The target is a CdiI immunity protein domain-containing protein from Acidobacteriota.

Target sequence (residues cited without a prefix): MLKRRAAVKKRYGRFFDQVSEILFRNDPIGINFEDNTDEYEPEVETILPRLSECNSHEDVLLVVHEEFRKWFNGDAGPRTNYTRISQEIWDAWQRSELKSKTWQ

Starting antibody Fv (heavy chain H:, light chain L:, each numbered sequentially): VH: QVQLVQSGAEVVKPGASVKVSCKASGYTFGRAIYHWVRQAPGQGLEWIGSITLGKGNANYAQKFQGRATLTVDTSISTAYMELSRLRSDDTAVYYCTRWDFDPEVELQVWGKGTTVTVSS VL: DIVMTQTPLSLSVTPGQPASISCKSSQSLEYSDGDTGVSWYLQKPGQSPQSLIYKLSNRFSGVPDRFSGSGSGTDFTLKISRVEAEDVGVYYCGQDYDTVKTFGSGTKVEIK

The predicted pose of the binder on its target:
């Protein structure tokens, strides 16, 4: 719902847009066809709350792939399609202040 | 209401190709994947392949790899399935179906089918 | 490819009675998050298929609640709690676990 996305955007601020850009640029499903940079915001909305559980790149990879399978079922493809995406998200998460200040 | 409108019945000779269209109406831009499924007379459903709305990433069943070509023209909201080197056992009804992955609309719609008859 | 083995091949059901259709897969269809990539379809006489169930047990909008899906691992069931005349047709299970989709052979449901 739009209310849940707005709450996640408020909670994560600029980090939401950073992850959205990572997903849009890498386009793991192949649904980009215009300058529609918000196409993967549903996945960002469900990934971000789970990052506080992650202690490694591998944890992020599992989370990202699981959330994509929830949205796209088998059309999400194999986990290996998400290795670069998860590394970029992990690196951004580690640089963010949110890792040490996660709000409840 | 959204619907998929498929092109009309085709009668073709062995060795020829056929291209079936599937036009989406009532849709806006969205997160979608088109699937093509065929059904020979008296038989079950057989998946041919899929293609994403966007870059047009395609996947095919092994049986159709090299003979089937899936494309999408987003400017007219139309998906296409082309099947080459037709044989009599390609005679079937060819269905398109579209899965939409928009969080506000989780929807799967089927076209009414296109009968392709391969006859000498 | 993942093989979907569907039983029975046909059912003859008295109106108002339950019906149950089994589908078995050649490998587990469970995702790591616990979701299961099983779908169910109905093809009424002379019509295109229509989607009933996705991810094991989720009904598509407009599908009556007398249809329910269940199962785990490799064993799946579609149940119709009270069969009605408009439920006649061929039911197919399918997997959407893999990028390459496959279907069961179908179960014809008829009214006695």
């Amino acid at each position: 719902m739009l209310k849940r996305r707005a709450a996640v955007k408020k909670r994560y601020g600029r980090f939401f847009d950073q992850v959205s850009e990572i997903l849009f640029r890498n386009d793991p499903i192949g649904i980009n066809f215009e300058d529609n940079t918000d196409e993967y915001e549903p996945e960002v909305e469900t990934i971000l709350p789970r990052l506080s559980e992650c202690n490694s790149h591998e944890d992020v990879l599992l989370v990202v792939h699981e959330e994509f399978r929830k949205w796209f079922n088998g059309d999400a493809g194999p986990r290996t399609n998400y290795t670069r995406i998860s590394q970029e998200i992990w690196d951004a998460w580690q640089r963010s202040e949110l890792k040490s200040k996660t709000w409840q | 209401q959204v619907q998929l409108v498929q092109s009309g019945a085709e009668v073709v000779k062995p060795g020829a190709s056929v291209k079936v269209s599937c036009k989406a109406s009532g849709y806006t831009f969205g997160r979608a994947i088109y699937h093509w499924v065929r059904q020979a007379p008296g038989q079950g459903l057989e998946w041919i392949g899929s293609i994403t709305l966007g870059k047009g990433n395609a996947n095919y069943a092994q049986k159709f790899q090299g003979r089937a070509t899936l494309t999408v023209d987003t400017s007219i909201s139309t998906a296409y399935m082309e099947l080459s080197r037709l044989r009599s056992d390609d005679t079937a009804v060819y269905y398109c179906t579209r899965w939409d992955f928009d969080p506000e609309v989780e929807l799967q719609v089927w076209g009414k089918g296109t009968t392709v008859t391969v006859s000498s | 490819d993942i093989v979907m083995t569907q039983t029975p091949l046909s059912l003859s059901v008295t109106p108002g009675q339950p019906a149950s259709i089994s589908c078995k897969s050649s490998q587990s269809l469970e995702y790591s998050d616990g979701d299961t990539g099983v779908s169910w379809y109905l093809q009424k006489p002379g019509q295109s298929p229509q989607s009933l169930i996705y991810k094991l047990s989720n009904r598509f909008s407009g599908v009556p609640d007398r249809f329910s899906g269940s199962g785990s691992g490799t064993d799946f069931t579609l149940k119709i709690s009270r069969v009605e005349a408009e439920d006649v047709g061929v039911y197919y299970c399918g997997q959407d676990y893999d990028t390459v989709k496959t279907f069961g052979s179908g179960t014809k449901v008829e009214i006695k």

Every structure and effect on binding described here comes from computation, with no experiment behind it.

## Mutant 1

The starting template receives H:phenylalanine 29 to serine, H:leucine 53 to valine and H:lysine 55 to glycine. H:Phe29 has no stable contact, H:Leu53 grazes the loop around Phe33, and H:Lys55 forms a salt bridge with Asp27.

Predicted binding is essentially unchanged, so the template stays. H:Val53 rests against Phe33, while the lost salt bridge appears dispensable or compensated.

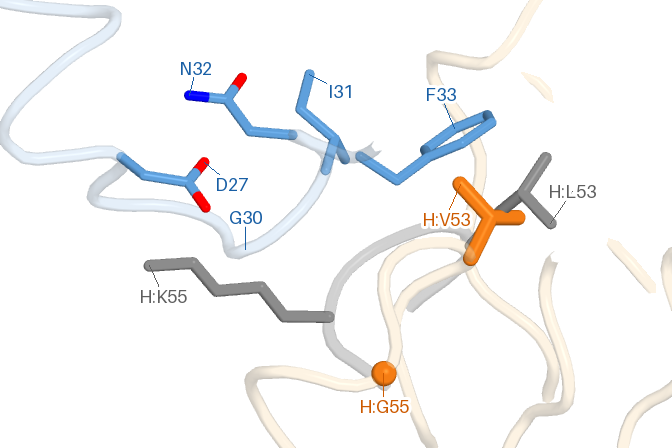
H:Lysine 55 to glycine and H:leucine 53 to valine near Asp27 and Phe33, with old side chains gray, new ones orange and target residues blue. Dashes in these pictures mark polar contacts in a single prediction; the text follows the consensus of the predictions, so the two can differ.

## Mutant 2

The substitutions are H:phenylalanine 29 to arginine, H:lysine 55 to leucine, H:glutamate 104 to isoleucine and L:aspartate 96 to histidine. H:Glu104 skims the target's N-terminus, and L:Asp96 contacts Asn73 and Gly74.

Expected affinity holds steady. The Asp27 bridge disappears again, but H:Leu55 and L:His96 retain backbone hydrogen bonds to Gly30 and Gly74, respectively. Bonding through the backbone probably makes both positions tolerant.

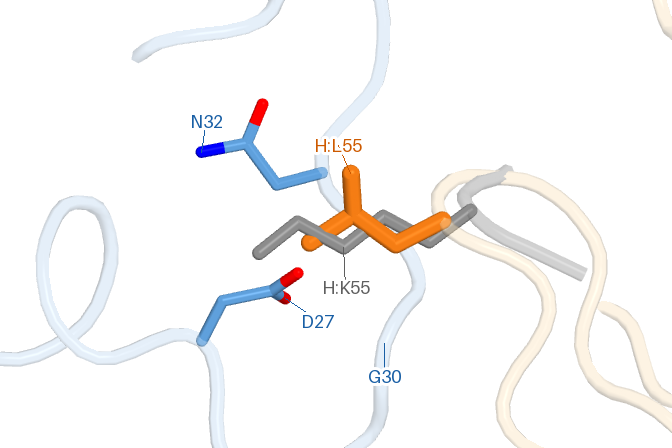
H:Lysine 55 to leucine near Asp27, Gly30 and Asn32.

## Mutant 3

Next come H:arginine 31 to tyrosine, H:leucine 53 to phenylalanine and L:aspartate 98 to glutamine. H:Arg31 lies against Ile31, Pro42 and Phe72, bonds to the Glu39 backbone and pairs with Glu43. L:Asp98 only brushes Gly74.

Predicted binding is sharply reduced. H:Tyr31 reaches Ile31 and Glu39 but loses the salt bridge. Removing a positive charge from this acidic patch is a likely cause, though it is not tested alone.

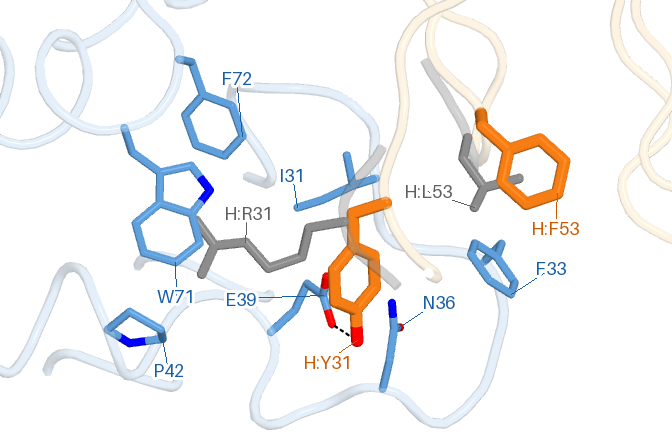
H:Arginine 31 to tyrosine and H:leucine 53 to phenylalanine near Ile31, Phe33 and Glu39.

## Mutant 4

This mutant combines H:serine 50 to alanine, H:phenylalanine 101 to leucine and L:threonine 99 to serine. H:Phe101 sits against Trp71 and Phe72, while the other two graze Asp75.

The combination is expected to reduce affinity. H:Leu101 keeps only Phe72, and H:Ala50 loses touch with the target. Leucine may cover the aromatic patch less well than a ring.

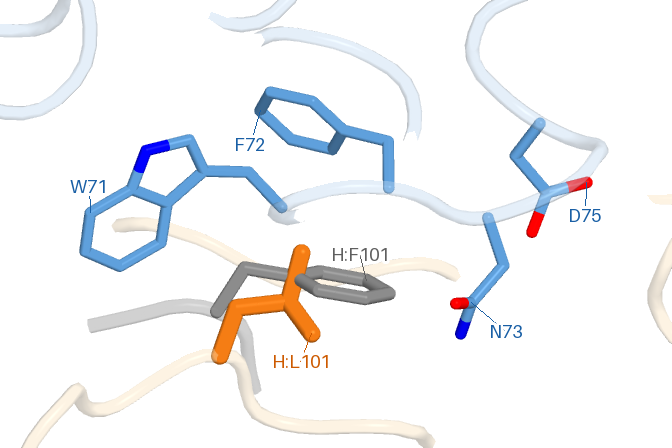
H:Phenylalanine 101 to leucine beside Trp71 and Phe72.

## Mutant 5

Here the pair is H:isoleucine 33 to threonine and H:threonine 52 to valine. H:Ile33 contacts Asp75, while H:Thr52 touches Ile29 and hydrogen-bonds to the Gly30 backbone.

Predicted binding is reduced. H:Thr33 hardly reaches Asp75, and H:Val52 keeps Ile29 but loses the bond. Valine has threonine's shape without its hydroxyl, suggesting that this group matters.

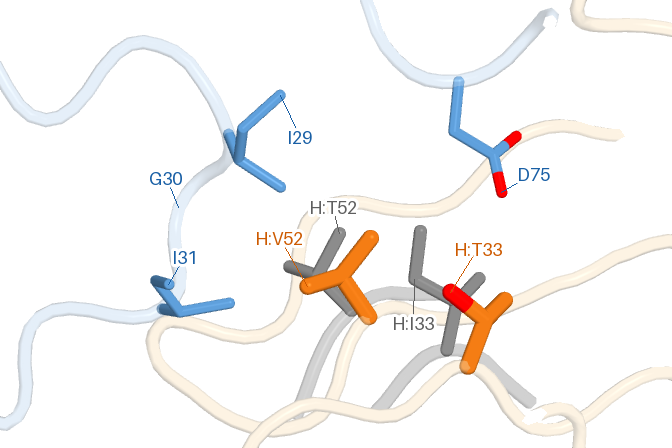
H:Threonine 52 to valine and H:isoleucine 33 to threonine near Ile29, Gly30 and Asp75.

## Mutant 6

The substitutions are H:serine 50 to asparagine, H:glycine 56 to asparagine, L:aspartate 96 to glycine and L:tyrosine 97 to histidine. The heavy-chain pair makes only glancing contacts, while the light-chain pair bonds through its backbone to Gly74 and Arg69.

Predicted binding is about the same. Both backbone bonds survive, H:Asn50 bonds to Asp75, and L:His97 adds bonds to Arg69 and Gly74. Lost contacts with Asn73 may cancel these gains.

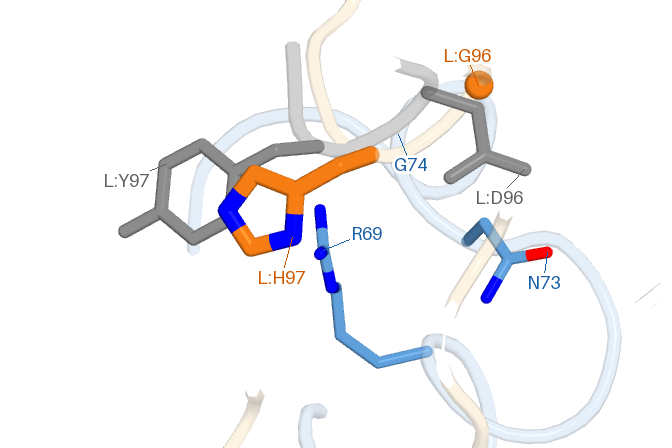
L:Aspartate 96 to glycine and L:tyrosine 97 to histidine near Arg69, Asn73 and Gly74.

## Mutant 7

H:Leucine 53 to valine joins L:lysine 55 to tryptophan, L:tyrosine 97 to aspartate and L:aspartate 98 to leucine. In the template, L:Lys55 hydrogen-bonds to Asn73 and the Lys70 backbone.

These are expected to reduce affinity greatly. The complex cannot be modelled reliably, so contacts offer no explanation. One guess is that bulky tryptophan fits poorly where the flexible lysine sits.

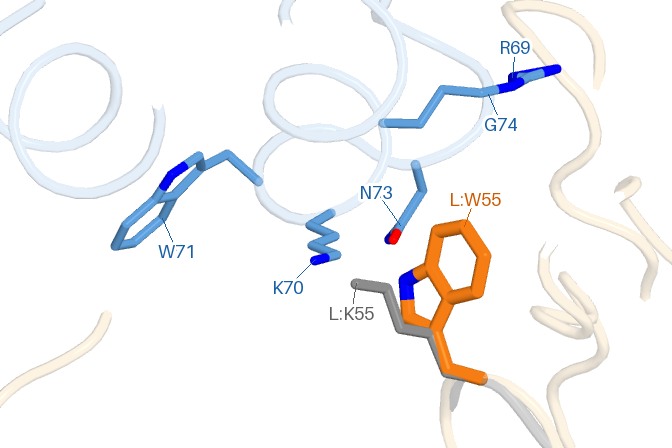
L:Lysine 55 to tryptophan, overlaid on the template's pose, near Lys70 and Asn73.

## Mutant 8

This one pairs H:threonine 28 to isoleucine with L:aspartate 35 to tyrosine. H:Thr28 has no lasting contact, and L:Asp35 just reaches Lys70.

Predicted binding is improved, and this mutant becomes the template. L:Tyr35 lies against Arg69 and Asn73 and bonds to the Gly74 backbone. Since H:Ile28 still has no stable contact, the larger surface and longer reach of tyrosine are the likelier explanation.

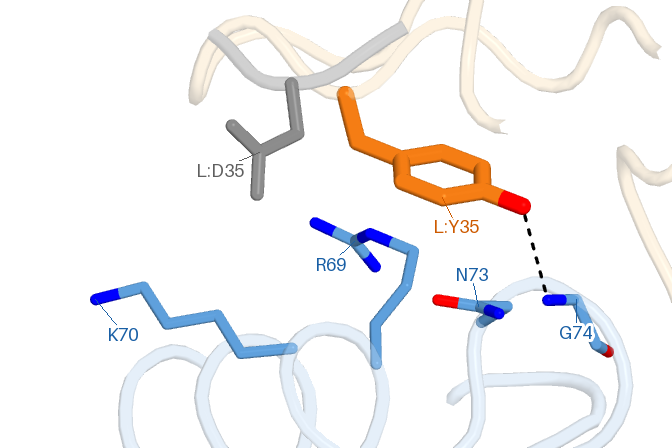
L:Aspartate 35 to tyrosine among Arg69, Lys70, Asn73 and Gly74.

## Mutant 9

Next are H:glycine 30 to threonine, H:glutamate 106 to tryptophan, L:tyrosine 31 to leucine and L:threonine 99 to serine. H:Gly30 has no regular partner, H:Glu106 grazes Asn73, L:Tyr31 contacts Arg69, and L:Thr99 engages Gly74 and Asp75.

The set is expected to enhance affinity and is carried forward. H:Thr30 bonds to Glu39, H:Trp106 covers Trp71, Phe72 and Asn73, and L:Leu31 spans Glu66, Arg69 and Lys70, although L:Ser99 loosens its hold. Burying the aromatic patch under an indole ring plausibly helps, but the credit cannot be divided.

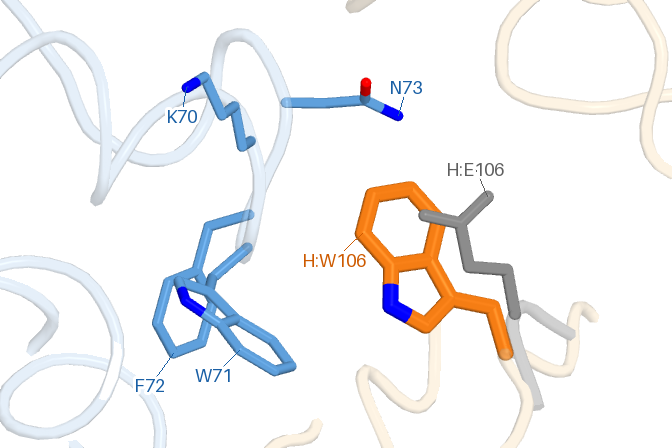
H:Glutamate 106 to tryptophan beside Trp71, Phe72 and Asn73.

## Mutant 10

H:Threonine 30 to glycine, H:tryptophan 106 to glycine and L:tyrosine 35 to aspartate come together. The template residues contact, in order, Glu39, the aromatic patch, and the Arg69, Lys70 and Asn73 cluster.

A large reduction in affinity is predicted. The replacements make faint contacts at most, which suggests that the three side chains collectively supply important packing and hydrogen bonds.

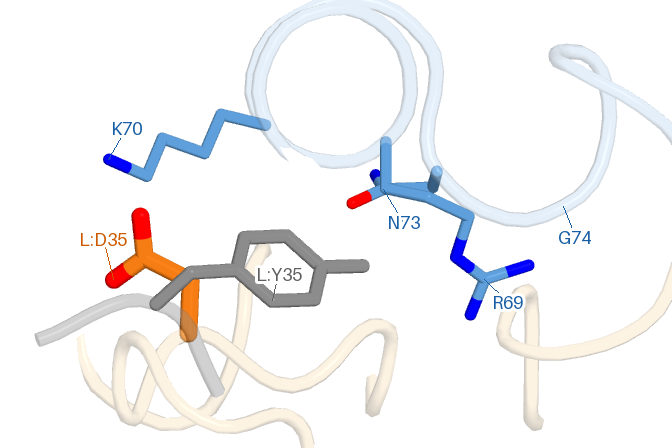
L:Tyrosine 35 to aspartate near Arg69, Lys70 and Asn73.

## Mutant 11

The substitutions are H:isoleucine 33 to leucine, H:leucine 53 to asparagine and L:leucine 31 to isoleucine. The old residues touch Asp75, Phe33 and the helix around Arg69, respectively.

Predicted binding is reduced. Both heavy-chain replacements keep their partners, but L:Ile31 loses Glu66 and Lys70, and H:His35 loses its bond to Asp75. Isoleucine branches closer to the backbone and may fit this helix less well.

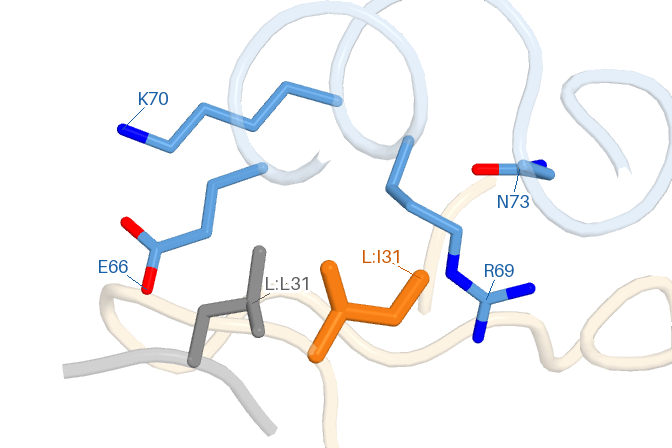
L:Leucine 31 to isoleucine near Glu66, Arg69 and Lys70.

## Mutant 12

This mutant carries H:arginine 31 to asparagine, H:tryptophan 106 to glutamate and L:aspartate 98 to glycine. H:Arg31 pairs with Glu39 and Glu43, H:Trp106 covers the aromatic patch, and L:Asp98 skims Gly74.

Expected affinity is much reduced, and no dependable model of the complex emerges. Removing a charged anchor and an aromatic one together is a plausible cause.

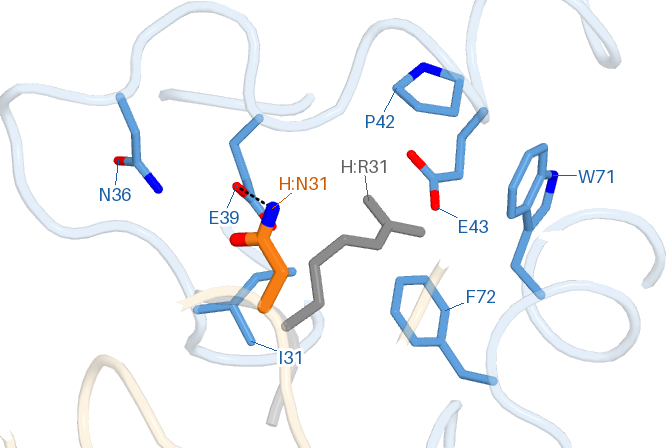
H:Arginine 31 to asparagine near Glu39, Pro42 and Glu43.

## Mutant 13

Now come H:threonine 52 to methionine, H:glutamate 104 to tyrosine and L:aspartate 33 to tyrosine. H:Thr52 touches Ile29 and Gly30, H:Glu104 touches Met1, and L:Asp33 pairs with Lys70 despite nearby Glu67.

Predicted binding is strongly reduced. H:Met52 trades Gly30 for Asp75, H:Tyr104 shifts to Leu2, and L:Tyr33 contacts Glu66 and Lys70 without a salt bridge. Methionine may crowd Asp75, which loses its bond to H:His35, and the missing charge pair could add to the cost.

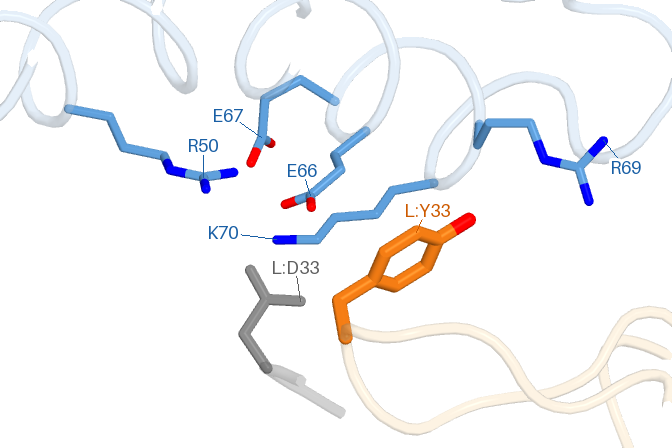
L:Aspartate 33 to tyrosine near Glu66, Glu67 and Lys70.

## Mutant 14

The set is H:arginine 31 to glutamine, H:tryptophan 99 to tyrosine, L:leucine 31 to alanine and L:tyrosine 97 to glutamine. H:Arg31 occupies the acidic patch, H:Trp99 brushes Asn73, and both light-chain residues lean on Arg69.

It is expected to reduce affinity substantially. H:Gln31 bonds to Glu39 but forms no salt bridges, H:Tyr99 loses contact, and the light-chain replacements scarcely reach Arg69. Lost charge and lost packing probably both contribute.

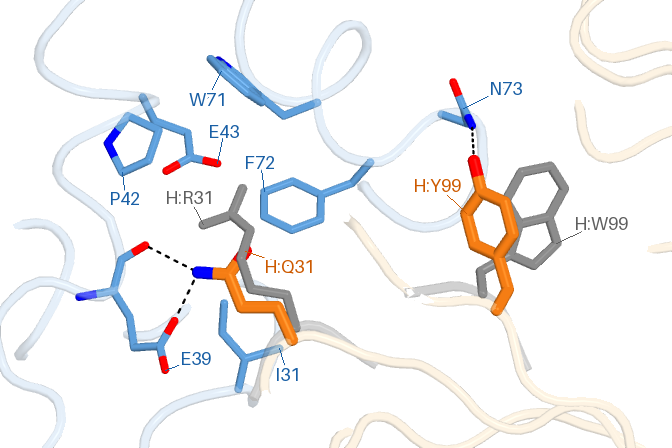
H:Arginine 31 to glutamine and H:tryptophan 99 to tyrosine near Glu39, Glu43 and Asn73.

## Mutant 15

H:Tryptophan 99 to serine accompanies L:tyrosine 35 to histidine. H:Trp99 grazes Asn73, whereas L:Tyr35 hydrogen-bonds to it and lies along Arg69 and Lys70.

Predicted binding is reduced. Only a faint contact between L:His35 and Asn73 remains from the pair. Histidine may be too short, and removing the tryptophan could also unsettle the antibody's loops.

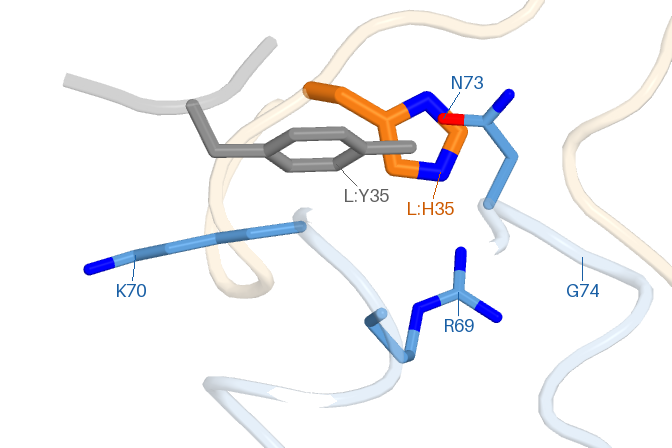
L:Tyrosine 35 to histidine near Arg69, Lys70 and Asn73.

## Mutant 16

L:Leucine 31 to tyrosine and L:serine 99 to threonine restore two starting residues. L:Leu31 spans Glu66, Arg69 and Lys70, while L:Ser99 skims Gly74 and Gly77.

The reversion is expected to reduce affinity, so this pair from mutant 9 appears to matter. L:Thr99 gains Asp75, but L:Tyr31 keeps only Arg69, and L:Asp33 loses its bridge to Lys70. Leucine may seat this loop better against the helix.

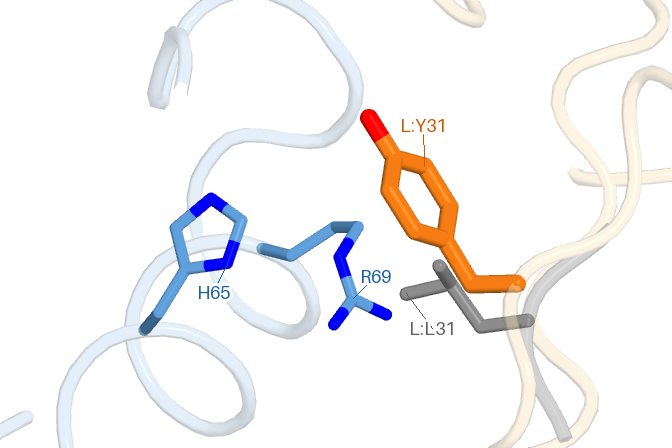
L:Leucine 31 to tyrosine near His65 and Arg69, with the template overlaid on the mutant's pose.

## Mutant 17

The substitutions are H:isoleucine 33 to threonine, H:threonine 52 to serine and H:leucine 53 to valine. H:Ile33 contacts Asp75, H:Thr52 contacts Ile29 and Gly30, and H:Leu53 contacts Phe33.

Predicted binding is improved, making this the template. H:Thr33 hydrogen-bonds to Asp75, H:Ser52 bonds to the Ile29 and Gly30 backbone, and H:Val53 keeps Phe33. H:Thr33 also occurs in the unfavorable mutant 5, so its value probably depends on context, perhaps on having a small hydroxyl-bearing neighbor.

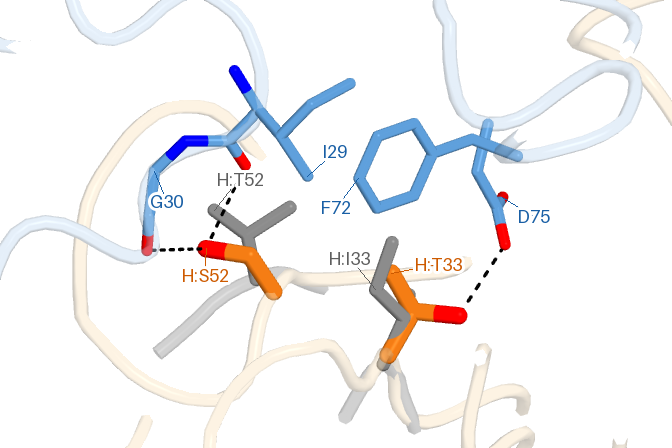
H:Threonine 52 to serine and H:isoleucine 33 to threonine near Ile29, Gly30 and Asp75.

## What the predictions favor

Mutant 17, which inherits the substitutions of mutants 8 and 9, is the best design overall, with predicted binding greatly improved over the start.

Its sequence: VH: QVQLVQSGAEVVKPGASVKVSCKASGYIFTRATYHWVRQAPGQGLEWIGSISVGKGNANYAQKFQGRATLTVDTSISTAYMELSRLRSDDTAVYYCTRWDFDPEVWLQVWGKGTTVTVSS VL: DIVMTQTPLSLSVTPGQPASISCKSSQSLELSDGYTGVSWYLQKPGQSPQSLIYKLSNRFSGVPDRFSGSGSGTDFTLKISRVEAEDVGVYYCGQDYDSVKTFGSGTKVEIK

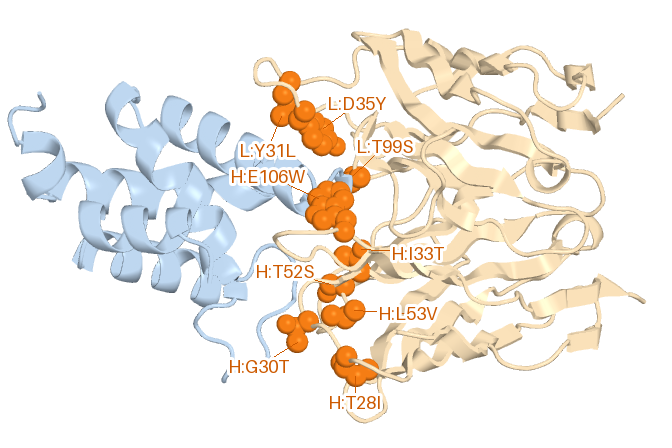
The whole complex, with the target pale blue, the binder pale orange and side chains that differ from the start as orange spheres.

The predictions favor a positive H:Arg31 facing Glu39 and Glu43, and aromatic H:Phe101 and H:Trp106 over the Trp71 and Phe72 patch. Along Glu66 to Asn73, they prefer the reach of L:Tyr35, the shape of L:Leu31 and the negative charge of L:Asp33. Compact polar residues suit the hydrogen-bonding sites: H:Thr30 at Glu39, H:Thr33 and H:His35 at Asp75, and H:Ser52 at the Ile29 and Gly30 backbone. H:Lys55 and L:Asp96 bond through their backbones and tolerate replacement.

The models disfavor neutralizing H:Arg31, shrinking the interface aromatics, putting valine or methionine at H:52, and replacing L:Lys55 with tryptophan. Because every mutant combines substitutions, each of these single-position preferences remains an inference.